# Fitting an antibody to a Cyanovirin-N domain-containing protein

A phenylalanine sits in a loop just past a pair of glycines, with a glutamate as its next neighbour. It marks the site studied here, on a Cyanovirin-N domain-containing protein from Penicillium. The binder is an antibody Fv, made of heavy and light variable domains.

Target sequence: MRLNLPLVLGMATSASALWSVTYYTASDCSGAGKEIGGFEAGCQALETGTKSVMVSTDSGNNITLSTGINCNSPYEDPIPSEVTGRCVNAAIRSFLSY

Starting antibody: VH: QVQLQESGPGLVKPSETLSLTCTVSGFSVSRSAWHWVRQAPGKGLEWLGVIIPDGRTYYNTPFTSRLTISVDTSKNQFSLKLSSVTAADTAVYYCAREGSGAFDHWGQGTLVTVSS VL: EIVLTQSPDFQSVTPKEKVTITCRASQSVSYNLHWYQQKPDQSPKLLIKHADELESGIPSRFSGSGSGTDFTLTINSLEAEDAATYYCQQAKSPPVTFGQGTKLEIK

The predicted pose of the binder on its target:
Amino acid sequence: MRLNLPLVLGMATSASALWSVTYYTASDCSGAGKEIGGFEAGCQALETGTKSVMVSTDSGNNITLSTGINCNSPYEDPIPSEVTGRCVNAAIRSFLSY
Amino acid sequence: QVQLQESGPGLVKPSETLSLTCTVSGFSVSRSAWHWVRQAPGKGLEWLGVIIPDGRTYYNTPFTSRLTISVDTSKNQFSLKLSSVTAADTAVYYCAREGSGAFDHWGQGTLVTVSS
Amino acid sequence: EIVLTQSPDFQSVTPKEKVTITCRASQSVSYNLHWYQQKPDQSPKLLIKHADELESGIPSRFSGSGSGTDFTLTINSLEAEDAATYYCQQAKSPPVTFGQGTKLEIK
Repeated sequence: MRLNLPLVLGMATSASALWSVTYYTASDCSGAGKEIGGFEAGCQALETGTKSVMVSTDSGNNITLSTGINCNSPYEDPIPSEVTGRCVNAAIRSFLSY
Repeated sequence: QVQLQESGPGLVKPSETLSLTCTVSGFSVSRSAWHWVRQAPGKGLEWLGVIIPDGRTYYNTPFTSRLTISVDTSKNQFSLKLSSVTAADTAVYYCAREGSGAFDHWGQGTLVTVSS
Repeated sequence: EIVLTQSPDFQSVTPKEKVTITCRASQSVSYNLHWYQQKPDQSPKLLIKHADELESGIPSRFSGSGSGTDFTLTINSLEAEDAATYYCQQAKSPPVTFGQGTKLEIK
């Protein structure tokens, strides 16, 4: 059950974030975006008014974007691990990082 | 709407295991990251660890050998066990929900005293 | 480990004054810096998330700014009920860390 015990952390992987999402009030991930990143997965809320998101997933993480709050109404299939800078044009309200 | 409540014994003897449960209502425990944070009397906040929906756990370095965080989805609860406690483990223990790196919901906290 | 250093540790303040608390991260956390208020015998309460986003239900006299390594919490016209300890927190990189806290008292 326990994943990523101290031995894994002792590898000094410099896990700056398990996921990264930049959200934009304009389409096509254009203009100024606000980058956030979480230590861990779980359901994360985004500000109302988001029109696009740029998603990057490191190893071991997937992201499911949702148009509803509380990770309801998945927009598409999960974005798999090791995706760099994928722009999604949708009014995303929450996402599950896993 | 989302509410968290810690429960467990308030007094634990040295060398024994501290065991706490956080009961979650208004949200499924299987859909978020859940943290334990403690605060020794008169001191600051100390992060203990987290469990995420896929069962992975991450523990703060001083606790890696003594700490276990687990989830019981049938009861919508997550739990903390801290073994081999000493007086230094006396603290108020909080459970918390993470939203985008921030802790947006906290339990009320429960004081655990480690004493003979 | 990302160390968060707050300044000042303690401040005694007259009501209606502007209060500024800083938090410095030992390495960049981008916008992943959050602020909490903790009153005696209470749980921490989230005030500001992502450096500058005011949490719902928090009075507008609270604001946050900064990104990267230098962050500021501002209370514009202090109220008596704002006497509390304030913490910054990051979860950009494990382990999750908090600043050491800033205690505000009313003169």

Every structure and binding outcome here is computed, and none comes from an experiment. Numbering runs sequentially along each chain shown and follows no antibody scheme. Each step mutates the current lead, the best design up to that point.

## CDR-H1 and the light-chain loops

The first step combines heavy p.Arg31Lys + light p.Tyr31Trp, and predicted affinity rises. In CDR-H1, the arginine grazes target Gly42 and the lysine grazes target Ala41. In CDR-L1, the larger tryptophan ring extends the packing from target Lys34 to Glu35 as well. Neither mutation can take the credit alone, and both enter the current lead.

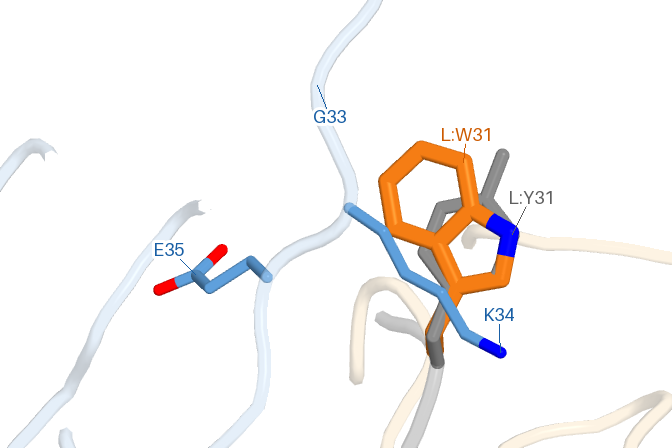
Light p.Tyr31Trp is shown with the old side chain in gray, the new one in orange, and target Gly33, Lys34 and Glu35 in blue. These views use one predicted model apiece and draw its polar contacts as dashes; the text follows the consensus of the predictions, so the two can differ.

In CDR-L3, light p.Lys92Tyr is predicted to be harmful. Both residues make a backbone hydrogen bond with target Ala17, so that contact does not explain the loss. The positive charge may matter near target Glu35, and the lysine stays.

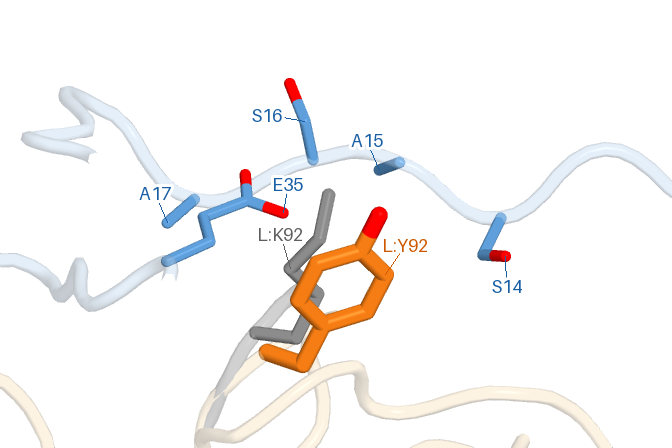
Light p.Lys92Tyr appears beside target Ser16, Ala17 and Glu35.

## CDR-H2 and the flanking light-chain contacts

With heavy p.Pro53Tyr, computed binding is essentially unchanged. The CDR-H2 proline only brushes target Glu40, whereas tyrosine rests against target Ala41 and Tyr98. The added contact brings no clear benefit, so the current lead keeps proline.

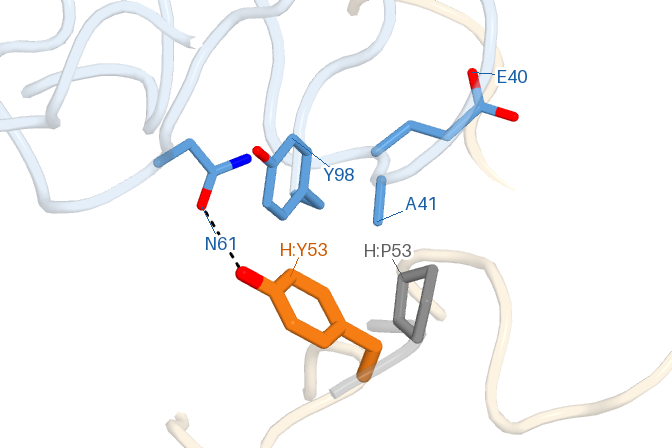
Heavy p.Pro53Tyr is drawn with target Glu40, Ala41 and Tyr98.

Further along that loop, heavy p.Arg56Thr makes predicted affinity fall sharply. The arginine has only glancing contact with target Ser59 and Gly60, yet the threonine variant cannot be placed reliably on the target. Such faint contacts do not account for so large a loss. The mutation is dropped.

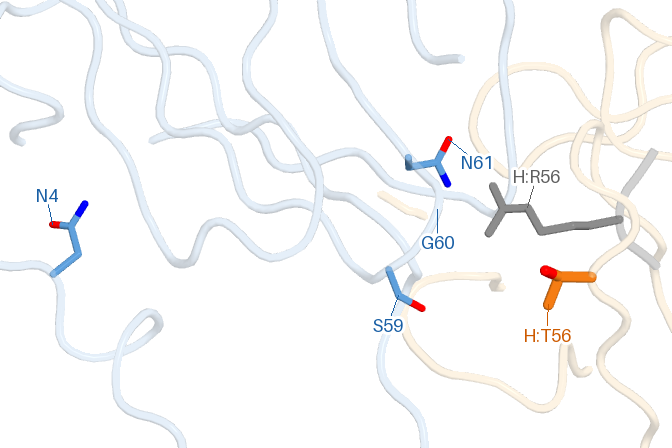
Heavy p.Arg56Thr is shown near target Ser59, Gly60 and Asn61.

The next step pairs light p.Glu53Met + light p.Lys92Ile, and computed binding goes down steeply. The CDR-L2 glutamate forms a salt bridge with target Lys34, though it also lies near the like-charged target Glu47, and the CDR-L3 lysine bonds through its backbone to target Ala17. The variant has no dependable binding geometry. Trading charges for hydrophobic groups may be the cause, but the two effects cannot be separated, and neither mutation is kept.

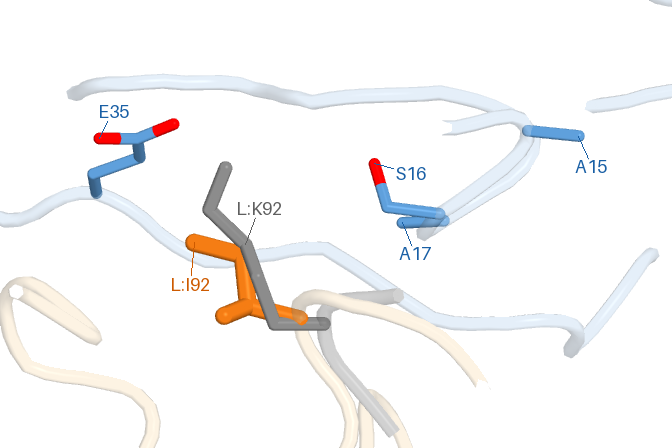
Light p.Lys92Ile is pictured with target Ser16, Ala17 and Glu35.

Back in CDR-H2, heavy p.Ile52Ala lowers predicted affinity. Isoleucine lies against target Phe39, while alanine leaves the antibody's placement uncertain. A methyl group is probably too short to cover the ring, and isoleucine remains.

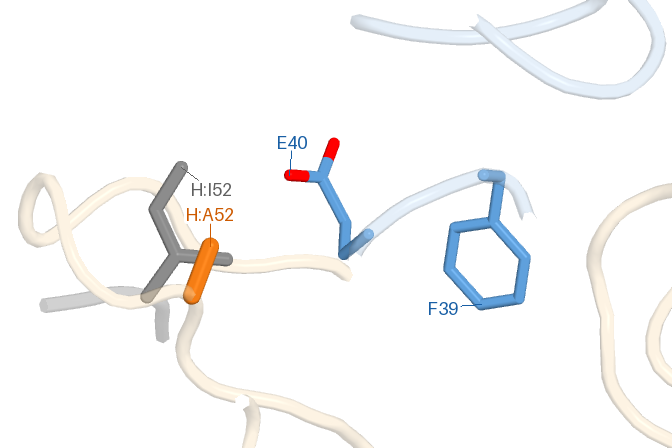
Heavy p.Ile52Ala appears next to target Phe39 and Glu40.

Heavy p.Pro53Arg is predicted to be helpful. Where proline hardly reaches target Glu40, arginine forms a salt bridge with it, hydrogen-bonds to target Ser97 and leans on target Tyr98. Since tyrosine also reaches that ring without a gain, charge and hydrogen bonding are likelier explanations than bulk. The arginine joins the current lead.

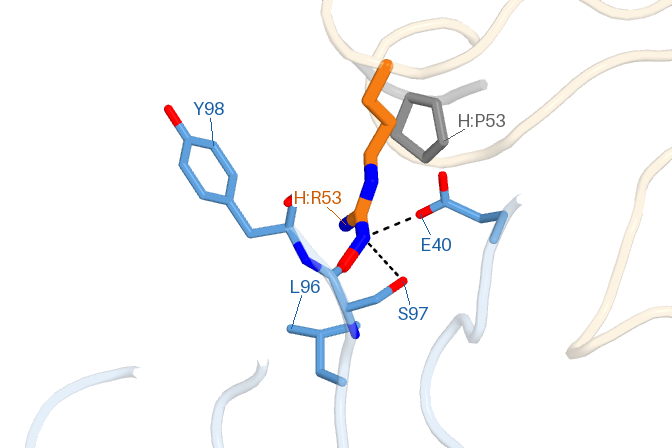
Heavy p.Pro53Arg is shown among target Glu40, Ser97 and Tyr98.

## Along the target strand and into the Phe39 loop

Computed binding goes down with light p.Asn32Trp. This CDR-L1 asparagine touches target Ile36 and hydrogen-bonds to the backbone of target Gly37. Tryptophan covers more surface but bonds to the backbone of target Glu35 instead, and heavy Arg53 and Glu98 lose bonds to the target backbone. The big ring may disturb the wider fit, and it is set aside.

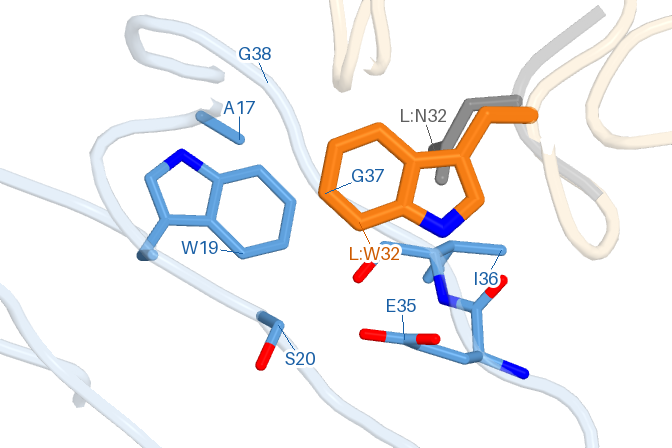
Light p.Asn32Trp is drawn with target Ala17, Ser20, Glu35, Ile36 and Gly37.

Next door, light p.Trp31Tyr restores the starting residue, and predicted affinity rises. Either ring lies against target Lys34, with a backbone hydrogen bond to target Glu35. Light Ser30 even loses its bond to that glutamate, so the contacts leave the gain unexplained. The result hints that heavy Lys31 drives the first step's gain, although the background now differs. The current lead takes the tyrosine.

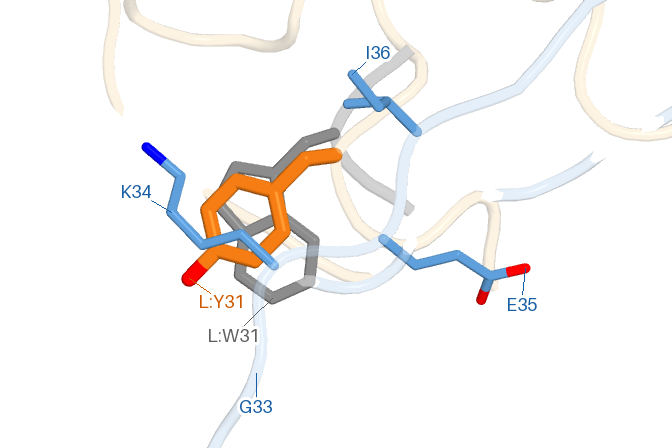
Light p.Trp31Tyr appears alongside target Lys34, Glu35 and Ile36.

In CDR-H3, heavy p.Glu98Leu is predicted to be very harmful. The glutamate fits against target Gly38 and Phe39 and hydrogen-bonds to the backbone of target Phe39 and Glu40. A leucine side chain cannot make such bonds, which may be why no trustworthy complex emerges. Glutamate is retained.

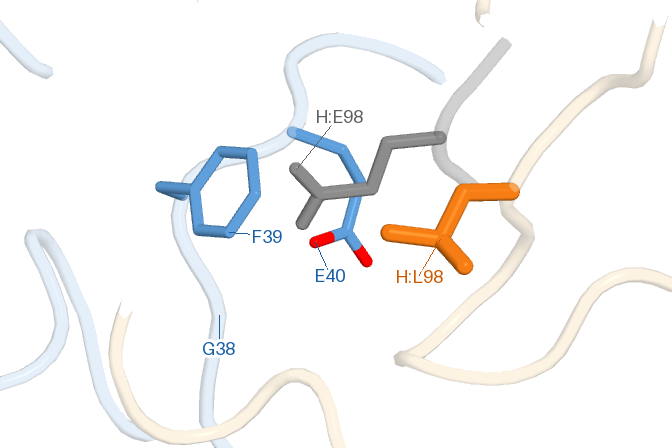
Heavy p.Glu98Leu is shown with target Gly38, Phe39 and Glu40.

Under heavy p.Glu98Asn + light p.Lys49Asp, predicted affinity falls a long way. Asparagine keeps the bonds to the target backbone, but the antibody shifts and heavy Ile52 comes off target Phe39. In the light framework, lysine skims target Gln44, while aspartate finds no lasting partner. Either mutation could be responsible, and both are discarded.

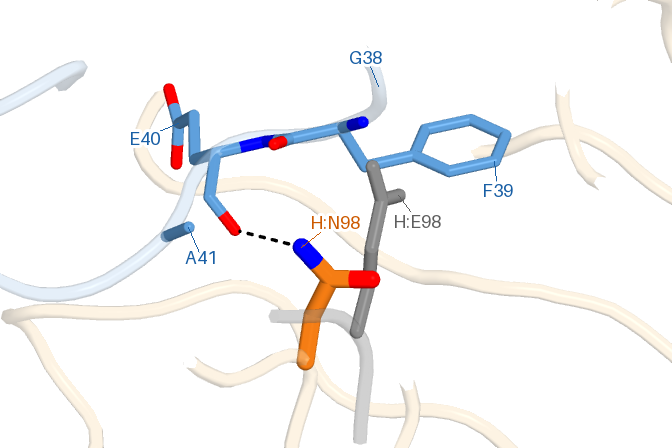
Heavy p.Glu98Asn is pictured beside target Gly38 through Ala41.

Light p.Asn32Ser sends computed binding down sharply. Asparagine here bonds to the backbone of target Glu35 and Gly37 and presses on Ile36, whereas the shorter serine scarcely reaches them. Taken with the tryptophan result, this suggests that the strand needs a polar group at a particular distance. Asparagine stays.

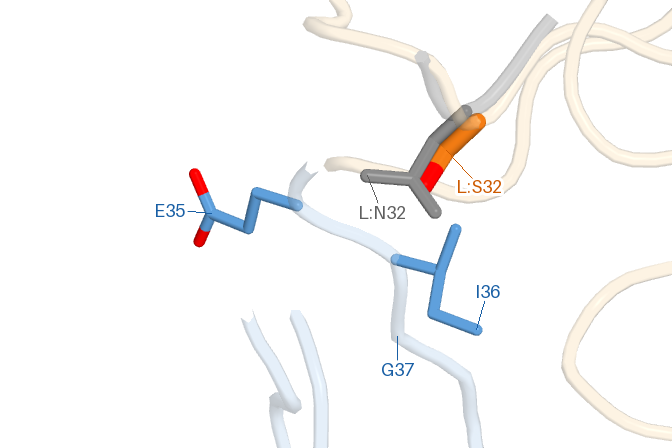
Light p.Asn32Ser is drawn against target Glu35, Ile36 and Gly37.

For light p.Tyr31Leu, the fall in predicted affinity is large. Leucine preserves the packing on target Lys34 and the backbone bond with Glu35, though heavy Ala33 loses a bond to target Glu40. The local contacts explain little, but an aromatic face may suit the lysine better than a branched chain does. The current lead is unchanged.

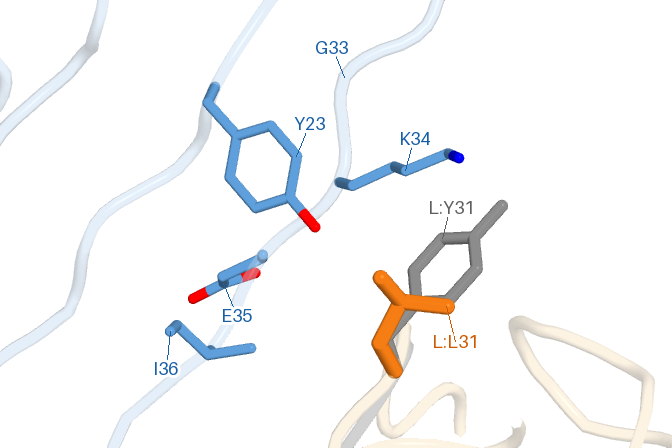
Light p.Tyr31Leu appears with target Tyr23, Lys34 and Glu35.

## The target loops around Leu18, Phe39 and Asp58

In CDR-L3, light p.Pro94Tyr is predicted to be harmful. Proline nestles against target Leu18 and Phe39, and tyrosine gives up that patch for contact with target Ala15. The compact ring probably fits this hydrophobic spot better, and it is kept.

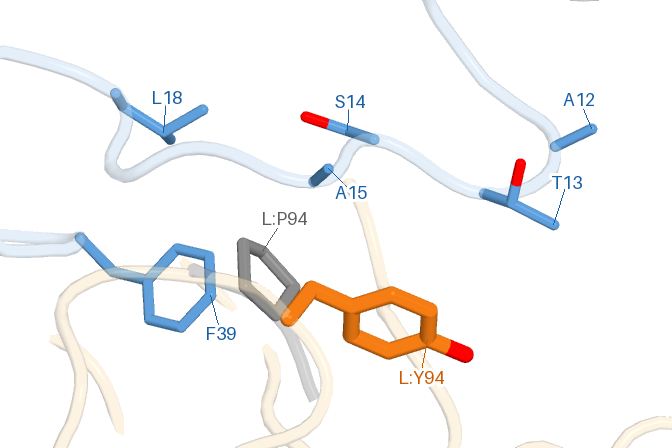
Light p.Pro94Tyr is shown near target Ala15, Leu18 and Phe39.

With heavy p.Arg56Gln, computed binding goes far down. In the current lead, this arginine forms a salt bridge with target Asp58 and a hydrogen bond to Ser59. Glutamine is polar but shorter and uncharged, and it holds no stable contact. It is not carried forward.

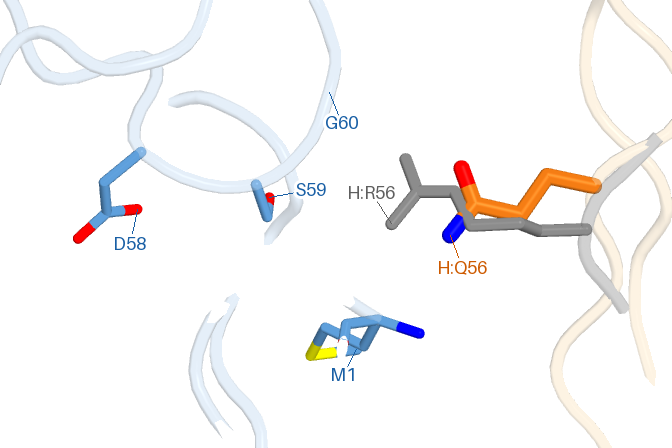
Heavy p.Arg56Gln is drawn with target Asp58, Ser59 and Gly60.

At the same position, heavy p.Arg56Leu makes predicted affinity fall steeply. Leucine loses the links to target Asp58 and Ser59, and the antibody settles differently. Threonine, glutamine and leucine all lack arginine's reach and charge, a plausible common cause of their losses. Arginine remains.

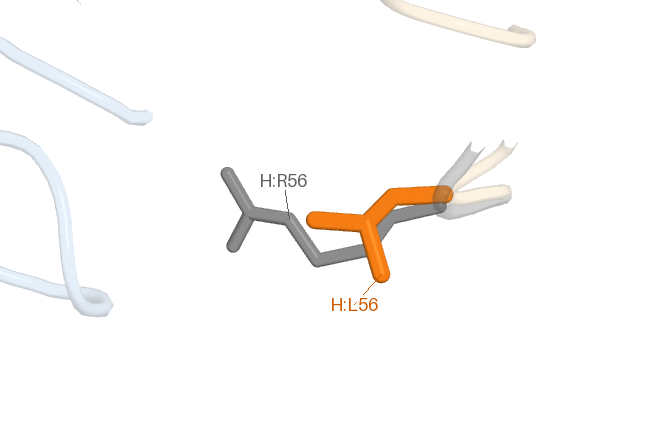
Heavy p.Arg56Leu is shown with the old binder overlaid on the new pose and no target residue near enough to draw.

In CDR-H3, heavy p.Ser100Asn brings computed binding down. Both residues touch target Trp19 and make a backbone bond with Glu40. Asparagine, however, trades serine's hydrogen bond to target Gln44 for one to the backbone of Gly42, and heavy Arg53 changes its bonding too. The smaller hydroxyl side chain seems the better fit and stays in place.

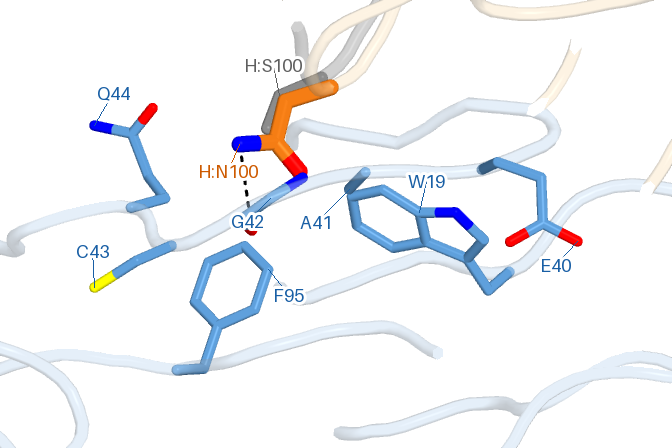
Heavy p.Ser100Asn appears among target Trp19, Glu40, Gly42 and Gln44.

Light p.Val96Phe, in CDR-L3, raises predicted affinity. Valine only just meets target Phe39, while phenylalanine packs against both Leu18 and Phe39. Fuller hydrophobic contact apparently outweighs the loss of some heavy-chain contacts with target Glu40. The mutation enters the current lead.

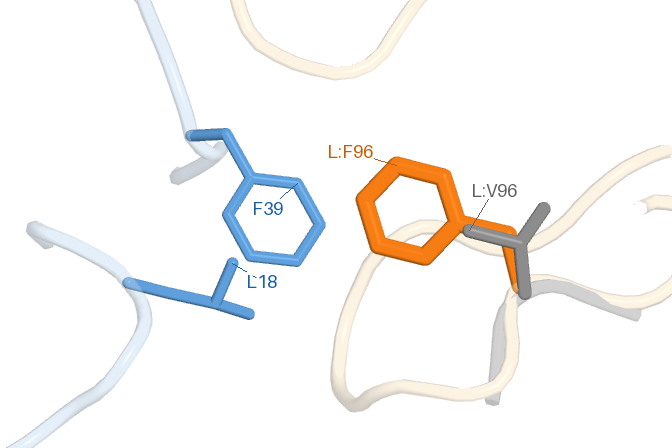
Light p.Val96Phe is pictured with target Leu18 and Phe39.

## The whole interface

The best design overall carries heavy p.Arg31Lys + heavy p.Pro53Arg + light p.Val96Phe. Its predicted binding is far better than that of the start, and its interface is modelled with confidence.

Final antibody: VH: QVQLQESGPGLVKPSETLSLTCTVSGFSVSKSAWHWVRQAPGKGLEWLGVIIRDGRTYYNTPFTSRLTISVDTSKNQFSLKLSSVTAADTAVYYCAREGSGAFDHWGQGTLVTVSS VL: EIVLTQSPDFQSVTPKEKVTITCRASQSVSYNLHWYQQKPDQSPKLLIKHADELESGIPSRFSGSGSGTDFTLTINSLEAEDAATYYCQQAKSPPFTFGQGTKLEIK

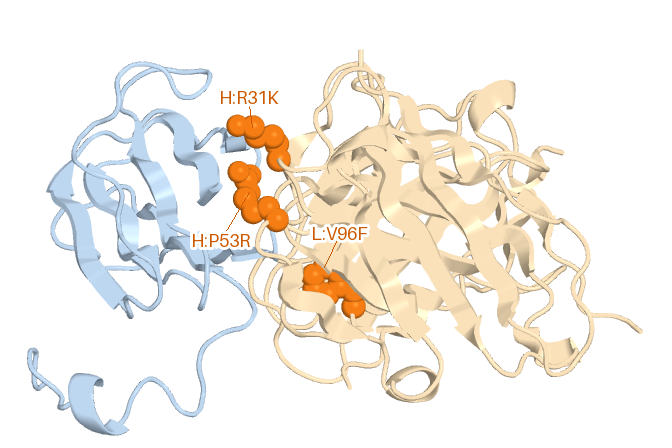
The final complex is shown with the target in pale blue, the binder in pale orange and the side chains that differ from the start as orange spheres.

The predictions favor a close hydrophobic enclosure around target Phe39 and Leu18, built from heavy Ile52, a compact light Pro94 and an aromatic light Phe96. Heavy His35, Val50 and Tyr58 also line the target's ring, though no step tests them. Around this core, the predictions favor long, positive side chains, with heavy Arg53 facing target Glu40 and heavy Arg56 facing target Asp58.

Modelled binding also benefits from polar groups of suitable length: light Asn32 and heavy Glu98 for the target backbone, and heavy Ser100 for target Gln44. Tyrosine is the preferred residue at light position 31, against target Lys34, and light Lys92 pairs with target Glu35 in the final model.

The predictions argue against neutralizing heavy Arg56, making heavy Glu98 hydrophobic, shortening heavy Ile52 or light Asn32, and removing the ring of light Tyr31. They also disfavor bulky aromatics at light positions 32, 92 and 94. Added size tends to help computed binding here only when its chemistry matches the surface it reaches.